User: The target is the IrrE N-terminal-like domain-containing protein from Lactobacillaceae, and the binder is an antibody Fv.

Target: MKLPKQVKVSGIIYSIVEKKHPEDEGHTVWGFTDYEISKIYIRKGLSEQKKRQTLMHELVHAMLHEAGEDERCNDESIVNPLGNMLDQVLQDNPELINR

Starting design: VH: QVQLQQSGPELVKPGASVKISCKASGYTFTKYPINWVKQRPGQGLEWIGRILPYSGLTNYSEKFKGKATLTADKSSSTAYMHLSSLTSVDSAVYFCARNLLKIWFTFDFDYWGQGTSVTVSS VL: DILLTQSPAILSVSPGERVSLSCRASQSIAELLHWYQQRTNGSPRPLIKYADELVSGIPSRFSGSGSGTDFTLNINSVESEDIADYFCQQIDDSPTTFGAGTKLELK

Backbone model:
Amino acid sequence: MKLPKQVKVSGIIYSIVEKKHPEDEGHTVWGFTDYEISKIYIRKGLSEQKKRQTLMHELVHAMLHEAGEDERCNDESIVNPLGNMLDQVLQDNPELINR
Amino acid sequence: QVQLQQSGPELVKPGASVKISCKASGYTFTKYPINWVKQRPGQGLEWIGRILPYSGLTNYSEKFKGKATLTADKSSSTAYMHLSSLTSVDSAVYFCARNLLKIWFTFDFDYWGQGTSVTVSS
Amino acid sequence: DILLTQSPAILSVSPGERVSLSCRASQSIAELLHWYQQRTNGSPRPLIKYADELVSGIPSRFSGSGSGTDFTLNINSVESEDIADYFCQQIDDSPTTFGAGTKLELK
């Protein structure tokens, strides 16, 4: 239904902000992670499912950054497949998050 | 200038195969997925599948599994679509198109190739 | 799969007229709809993204609106270069799907 307002990544609180026209390097995007101010932007107007998928993608950016992978955290050829697979694994295995 | 240049028209017999190329220029080929779309008169446009050229990872429409195989050659910045066991319903114009957004599961197609006509005749 | 129904199938207009093209989705797709122009023997050209965002380089006479299931493409003063087929595309669910198009003709 609604995105969470925030998410903790390695002890860092990232704010999740819905924005009508998020941009990354001058291009309109579905999501954008700003590591310096710890914000994840998600485009308004996405379906709830697409917002969730986009948030998972942006979380992989944040996770890699906070893990010290400063070069890989911006490599979409890594982030895309990891985000997609992580989203699928969590959906298929809800017991992993229901402890 | 982003450009997708496709191979020329194909005239083939039923049961044959065809391989269509899509050569990219003006951008970093490995950063953007390439999608393939079929257009038949009266049927509109149908999404076939896409490939991420860096990894070779593919995603297909269920309708085209077993019909289409997508590959990419990073050294030549060229994506390929192989169509097998052709029949008359495979006669169409086939387009390649670049995904604009960095998120793999989106369908924002910003640049399109010129199309490749495939005609399957008996 | 999400069905997109475009109407009318063919629209005949005079230069300078305002036209509206309809696209209706079989289920809500929020704002996840794109519009394309395709001239005879051409490839699709993006016009409008996300229902109402004009693509860079597209004339301001084009505009879009809608959310949910009902979407509209407007051309506020048709020019002869606007003669083409116009398609909508939904990007909410895989596979992405397209409408059958509206053919715009001059009278």

How does this design sit?

Reply: It gathers around target W30, which meets I103, F105 and T106 of the heavy chain (HC) and L32, Y50 and I91 of the light chain (LC). HC CDR-H3 also reaches the helices bearing Q53, H57 and N80. Salt bridges join HC K102 to D24 and E76, and LC E53 to R43.

Numbering is sequential along each chain, and residues without HC or LC belong to the target. All structures and effects here are computed, with no experiment to confirm them. Each step is compared with the baseline, the best design so far.

User: What happens with HC I to V at position 103 and HC F to L at position 105?

Reply: The pair is predicted to weaken binding, so the baseline stays. HC I103 rests against W30, T54 and H57, and HC F105 against W30 and Q53. Smaller side chains may fill this surface less well, but the variant has no reliable placement.

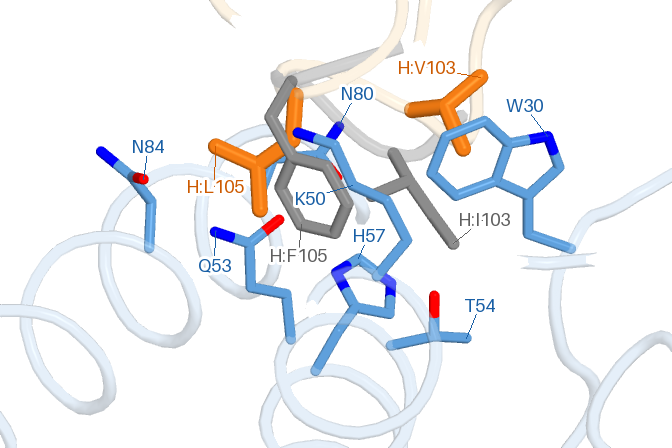
HC I103V and F105L near target W30, Q53 and H57, with old side chains gray, new ones orange and target residues blue. Only one of the repeated predictions is pictured each time, with dashes for its possible hydrogen bonds; some don't hold up in repeat predictions, and the text doesn't count them.

User: And HC L to S at position 101 with HC I to D at position 103?

Reply: These are predicted to impair binding and are dropped. HC L101 has no steady contact to lose, whereas HC I103 offers a greasy surface that a short acid may replace poorly. The variant's position is too uncertain to say more.

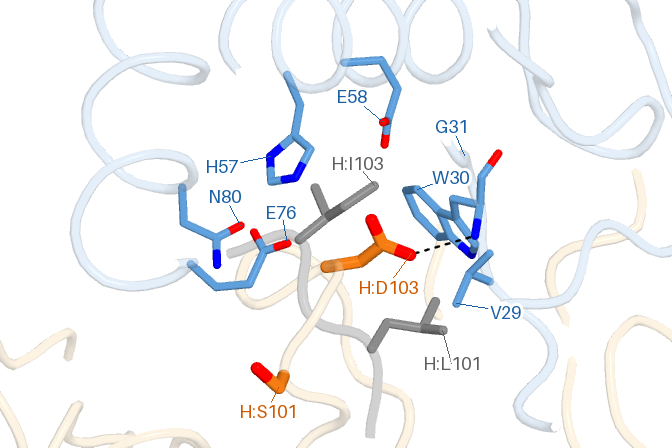
HC L101S and I103D near target W30, H57 and E58.

User: What about HC I to E at position 103 with LC D to E at position 92?

Reply: This step is predicted to improve binding and becomes the baseline. HC E103 keeps H57 but leaves W30 and T54, and lies near the similarly charged E58. The longer LC E92 retains hydrogen bonds to S47 and K50 and adds Q49. HC F105 gains H57, while LC E31 loses G45. Neither substitution can be credited alone.

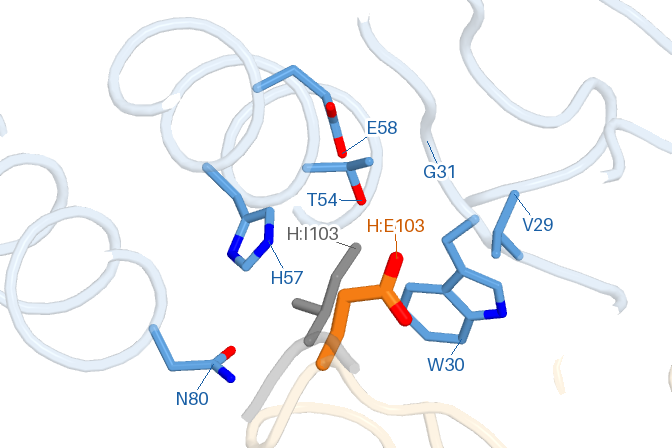
HC I103E near target W30, H57 and E58.

User: How about LC I to L at position 91 with LC E to D at position 92?

Reply: Predicted binding is essentially unchanged, and the baseline stands. LC L91 only grazes W30, and LC D92 keeps S47 but gives up Q49 and K50. LC E31 recovers G45, which may offset those losses.

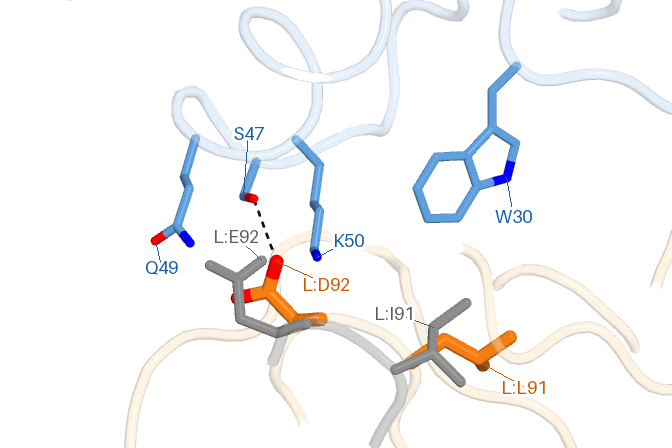
LC I91L and E92D near target W30, S47 and Q49.

User: What does HC T to I at position 106 do with LC E to S at position 92?

Reply: The combination is predicted to weaken binding greatly and is discarded. Isoleucine adds bulk where HC T106 meets W30, and serine may be too short for the bonds LC E92 makes around Q49. Without a dependable placement, both explanations are tentative.

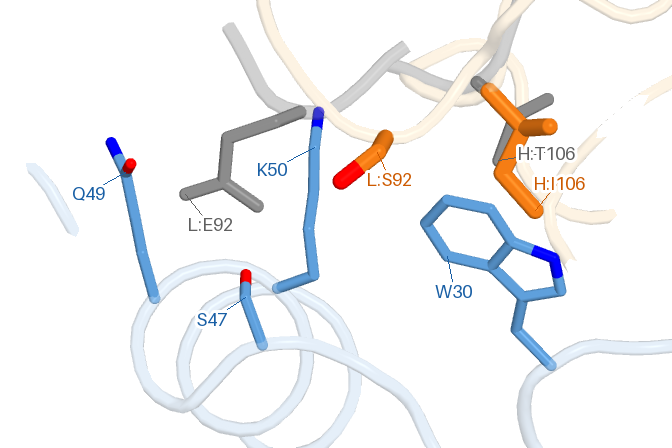
HC T106I and LC E92S near target W30, S47 and Q49.

User: And HC L to F at position 57 with HC F to Y at position 105?

Reply: This is predicted to impair binding, so neither is kept. HC F57 sits more firmly against P81. HC Y105 holds W30, Q53 and H57 and trades N84 for T54, while HC E103 loses H57. The added hydroxyl may suit this pocket poorly, though the contacts give no clear cause.

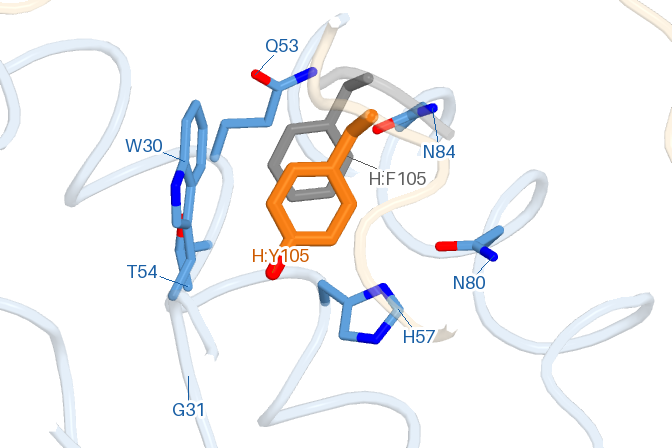
HC F105Y near target W30, Q53, T54 and H57.

User: What about HC K to M at position 102 with LC E to Q at position 92?

Reply: The step is predicted to weaken binding sharply, leaving the baseline in place. HC K102 lies against E76 and bonds to N80 through its backbone; methionine merely brushes them. LC Q92 preserves most of its bonds, and HC E103 loses H57. Removing a positive charge beside an acidic patch is a plausible cost.

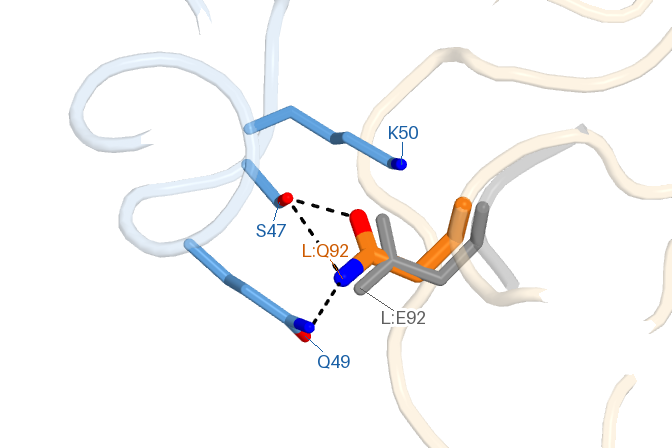
LC E92Q near target S47, Q49 and K50.

User: How do HC L to F at position 101 and LC D to S at position 93 fare?

Reply: They are predicted to impair binding and are set aside. In this baseline HC L101 rests on T28 and W30, whereas phenylalanine only skims V29. LC S93 loses faint contacts with Q49 and K50. Lost packing may explain the decline.

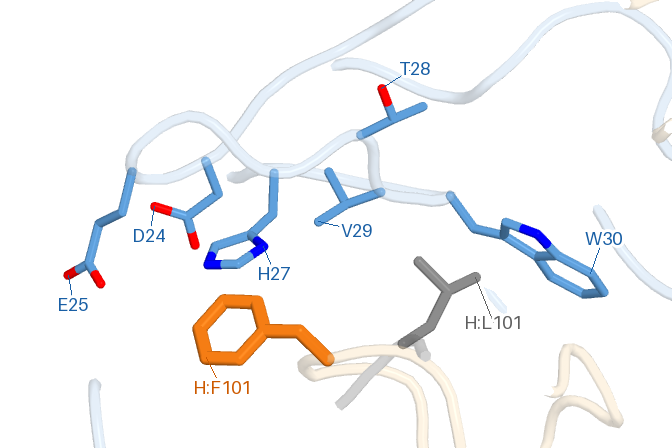
HC L101F near target T28, V29 and W30.

User: And HC E to S at position 103 with LC L to Y at position 32?

Reply: This pair is predicted to impair binding severely and is not kept. Serine may fall short of H57, which HC E103 touches, and tyrosine may crowd the spot where LC L32 meets K50. The variant cannot be placed reliably.

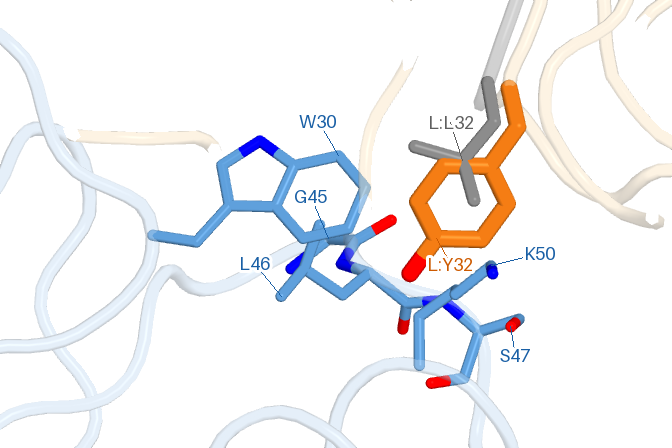
LC L32Y near target W30, L46 and K50, with the variant laid onto the earlier design's pose.

User: What about HC L to Y at position 101 with LC Y to T at position 50?

Reply: Together they are predicted to strengthen binding greatly, giving a new baseline. HC Y101 leaves T28 and W30 to hydrogen-bond with D75, the E76 backbone and N80. Its ring and hydroxyl seem suited to this acidic patch. LC T50 keeps tyrosine's contacts with W30 and R43 and adds a backbone bond to R43.

Elsewhere, HC K31 gains S77, HC K102 settles against D24 and LC E31 pairs with K20, while HC E103 loses H57 and LC E92 its bond to K50. The substitutions' separate shares are unknown.

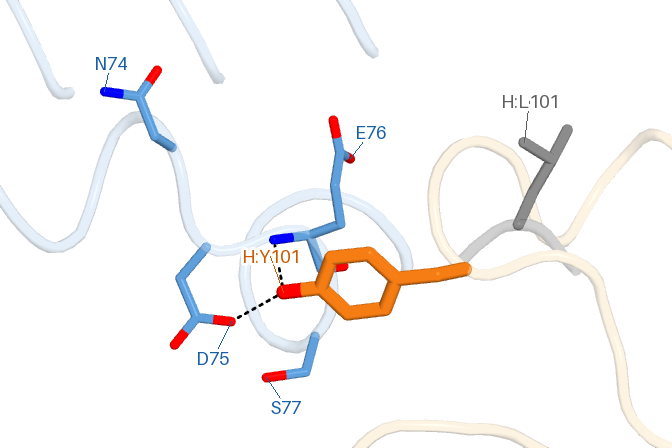
HC L101Y near target D75 and E76, with the old binder laid onto the new pose.

User: What happens with HC K to F at position 31 and LC E to D at position 31?

Reply: The step is predicted to weaken binding markedly, so the baseline holds. Phenylalanine cannot form the salt bridge from HC K31 to D75, and aspartate may not reach K20 and R43 as LC E31 does. The new arrangement is uncertain.

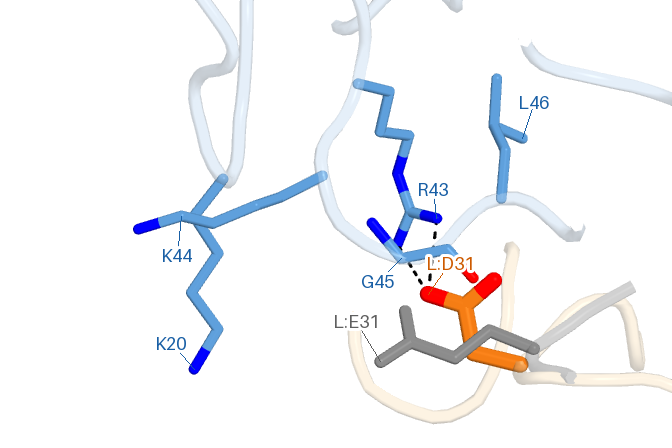
LC E31D near target K20, R43 and G45.

User: And HC F to V at position 105 with LC I to T at position 91?

Reply: These are predicted to impair binding heavily and are dropped. HC F105 spans W30, Q53, T54 and H57, and LC I91 also touches W30. Both substitutions remove nonpolar surface there, a likely cost, although no trustworthy placement emerges.

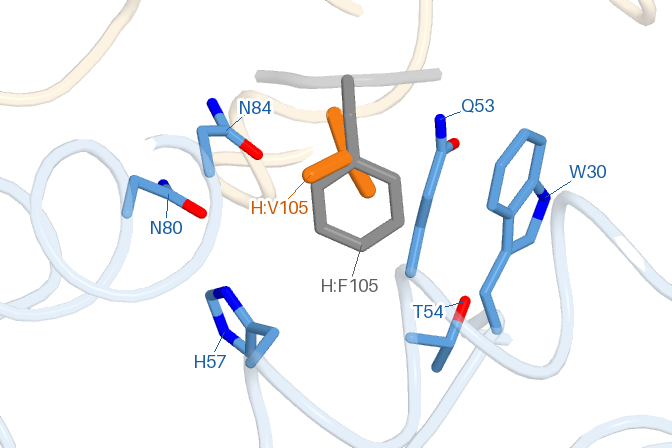
HC F105V near target W30, Q53, T54 and H57.

User: How about HC Y to W at position 101 with LC L to F at position 32?

Reply: This is predicted to weaken binding greatly and is not carried forward. Tryptophan lacks the hydroxyl that HC Y101 offers D75, and phenylalanine may not fit where LC L32 nestles among W30, L46 and K50. How the variant sits is unresolved.

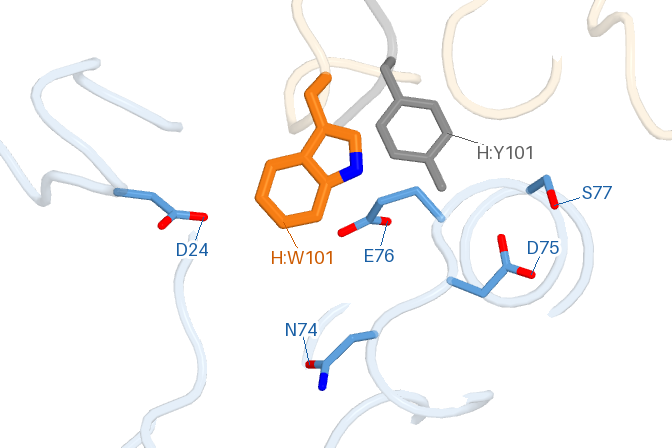
HC Y101W near target D75, E76 and S77.

User: What about HC Y to S at position 101 with HC E to R at position 103?

Reply: The pair is predicted to impair binding severely, and the baseline remains. HC S101 loses D75 and E76 and only grazes N80. HC R103 touches W30 but lacks glutamate's bonds to the W30 and G31 backbone. HC K31 also loses D75. Placing an opposite charge where glutamate neighbors E58 does not appear to compensate.

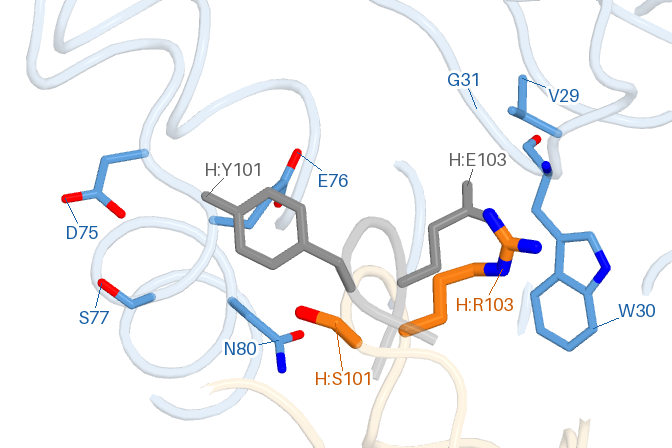
HC Y101S and E103R near target W30, G31, D75 and E76.

User: And HC F to S at position 105 with LC E to Q at position 53?

Reply: They are predicted to weaken binding sharply and are discarded. HC S105 abandons the ring's pocket, just brushing K50, and HC W104 picks up Q53 and H57. LC Q53 keeps H21 and T28 but loses the R43 salt bridge. HC K31 and Y101 both lose D75, suggesting a wider disturbance.

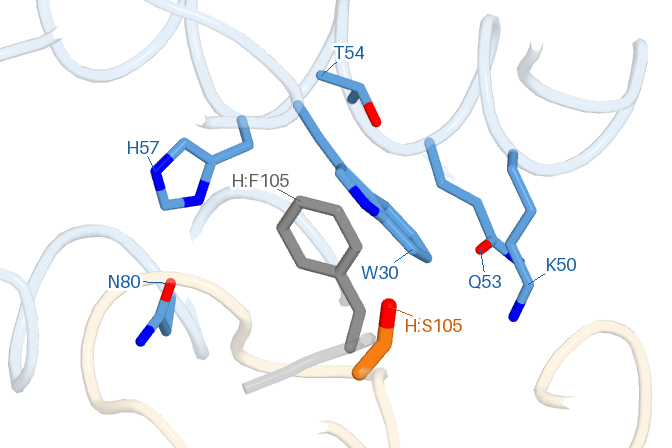
HC F105S near target W30, K50, Q53 and H57.

User: What does LC L to F at position 32 do with LC E to D at position 53?

Reply: The combination is predicted to impair binding greatly, so neither stays. The ring may crowd W30 and L46, and the shorter acid may miss T28 and R43. No reliable placement is available to separate these possibilities.

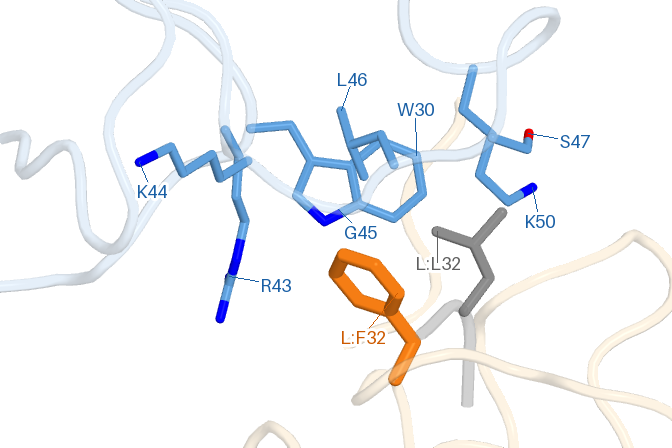
LC L32F near target W30, L46 and K50.

User: How about LC I to V at position 91 with LC D to Q at position 93?

Reply: This step is predicted to strengthen binding and becomes the baseline. LC V91 still meets W30. LC Q93 gives up aspartate's hydrogen bond to Q49, and LC D52 loses its salt bridge to K20. These contacts do not explain the gain.

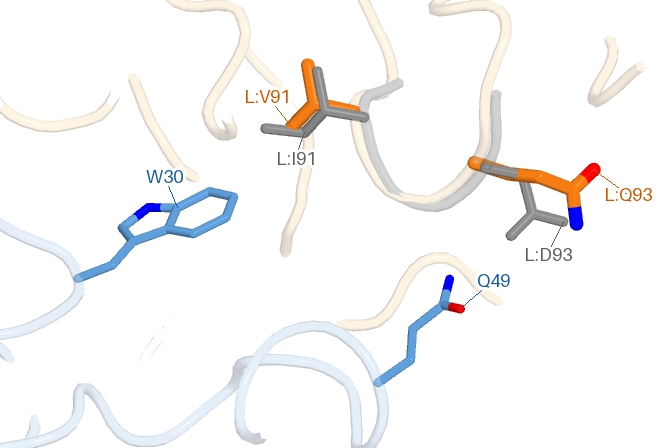
LC I91V and D93Q near target W30 and Q49.

User: And HC K to H at position 102 with HC E to Q at position 103?

Reply: Predicted binding stays about level, so the baseline is retained. HC H102 replaces the D24 salt bridge with a hydrogen bond, leaves E76 and reaches V29 and H57. HC Q103 keeps the W30 and G31 backbone bonds and hydrogen-bonds to E58, removing a like-charge pairing. HC Y101 loses its D75 bond, so gains and losses may cancel.

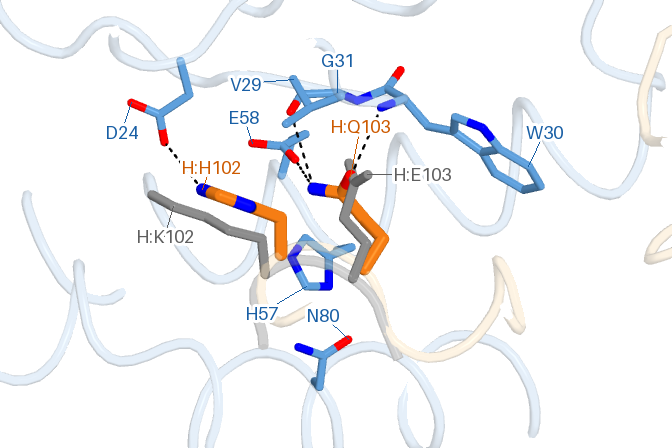
HC K102H and E103Q near target D24, W30, G31 and E58.

User: Which design comes out best, and what does this target want?

Reply: The best carries HC Y101 and E103 with LC T50, V91, E92 and Q93. It is predicted to bind far more strongly than the start, with a confidently modelled interface.

Final design: VH: QVQLQQSGPELVKPGASVKISCKASGYTFTKYPINWVKQRPGQGLEWIGRILPYSGLTNYSEKFKGKATLTADKSSSTAYMHLSSLTSVDSAVYFCARNLYKEWFTFDFDYWGQGTSVTVSS VL: DILLTQSPAILSVSPGERVSLSCRASQSIAELLHWYQQRTNGSPRPLIKTADELVSGIPSRFSGSGSGTDFTLNINSVESEDIADYFCQQVEQSPTTFGAGTKLELK

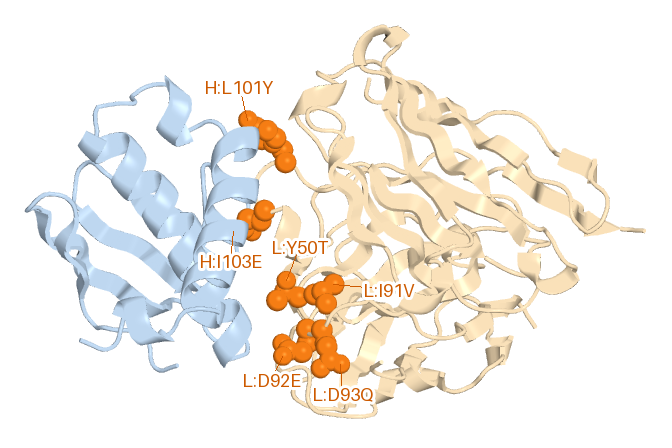
The whole final complex, with the target pale blue, the binder pale orange and side chains that differ from the start as orange spheres.

The predictions favor a close fit around W30: phenylalanine at HC 105, threonine at HC 106 and LC 50, leucine at LC 32 and valine at LC 91. HC W104 lies along S77, N80 and P81.

The acidic D24, D75 and E76 suit HC K31, Y101 and K102, with histidine at HC 102 tolerated alongside HC Q103. HC 103 favors glutamate, or that glutamine, bonding to the W30 and G31 backbone. The basic K20 and R43 suit LC E31, with LC D52 and E53 also engaging R43, while LC E92 bonds to S47 and Q49.

The predictions discourage replacing HC F105 or Y101, putting rings at LC 32, and losing or shortening the charged side chains at HC 31, LC 31 and LC 53. Because substitutions come in pairs, each single-position preference remains an inference.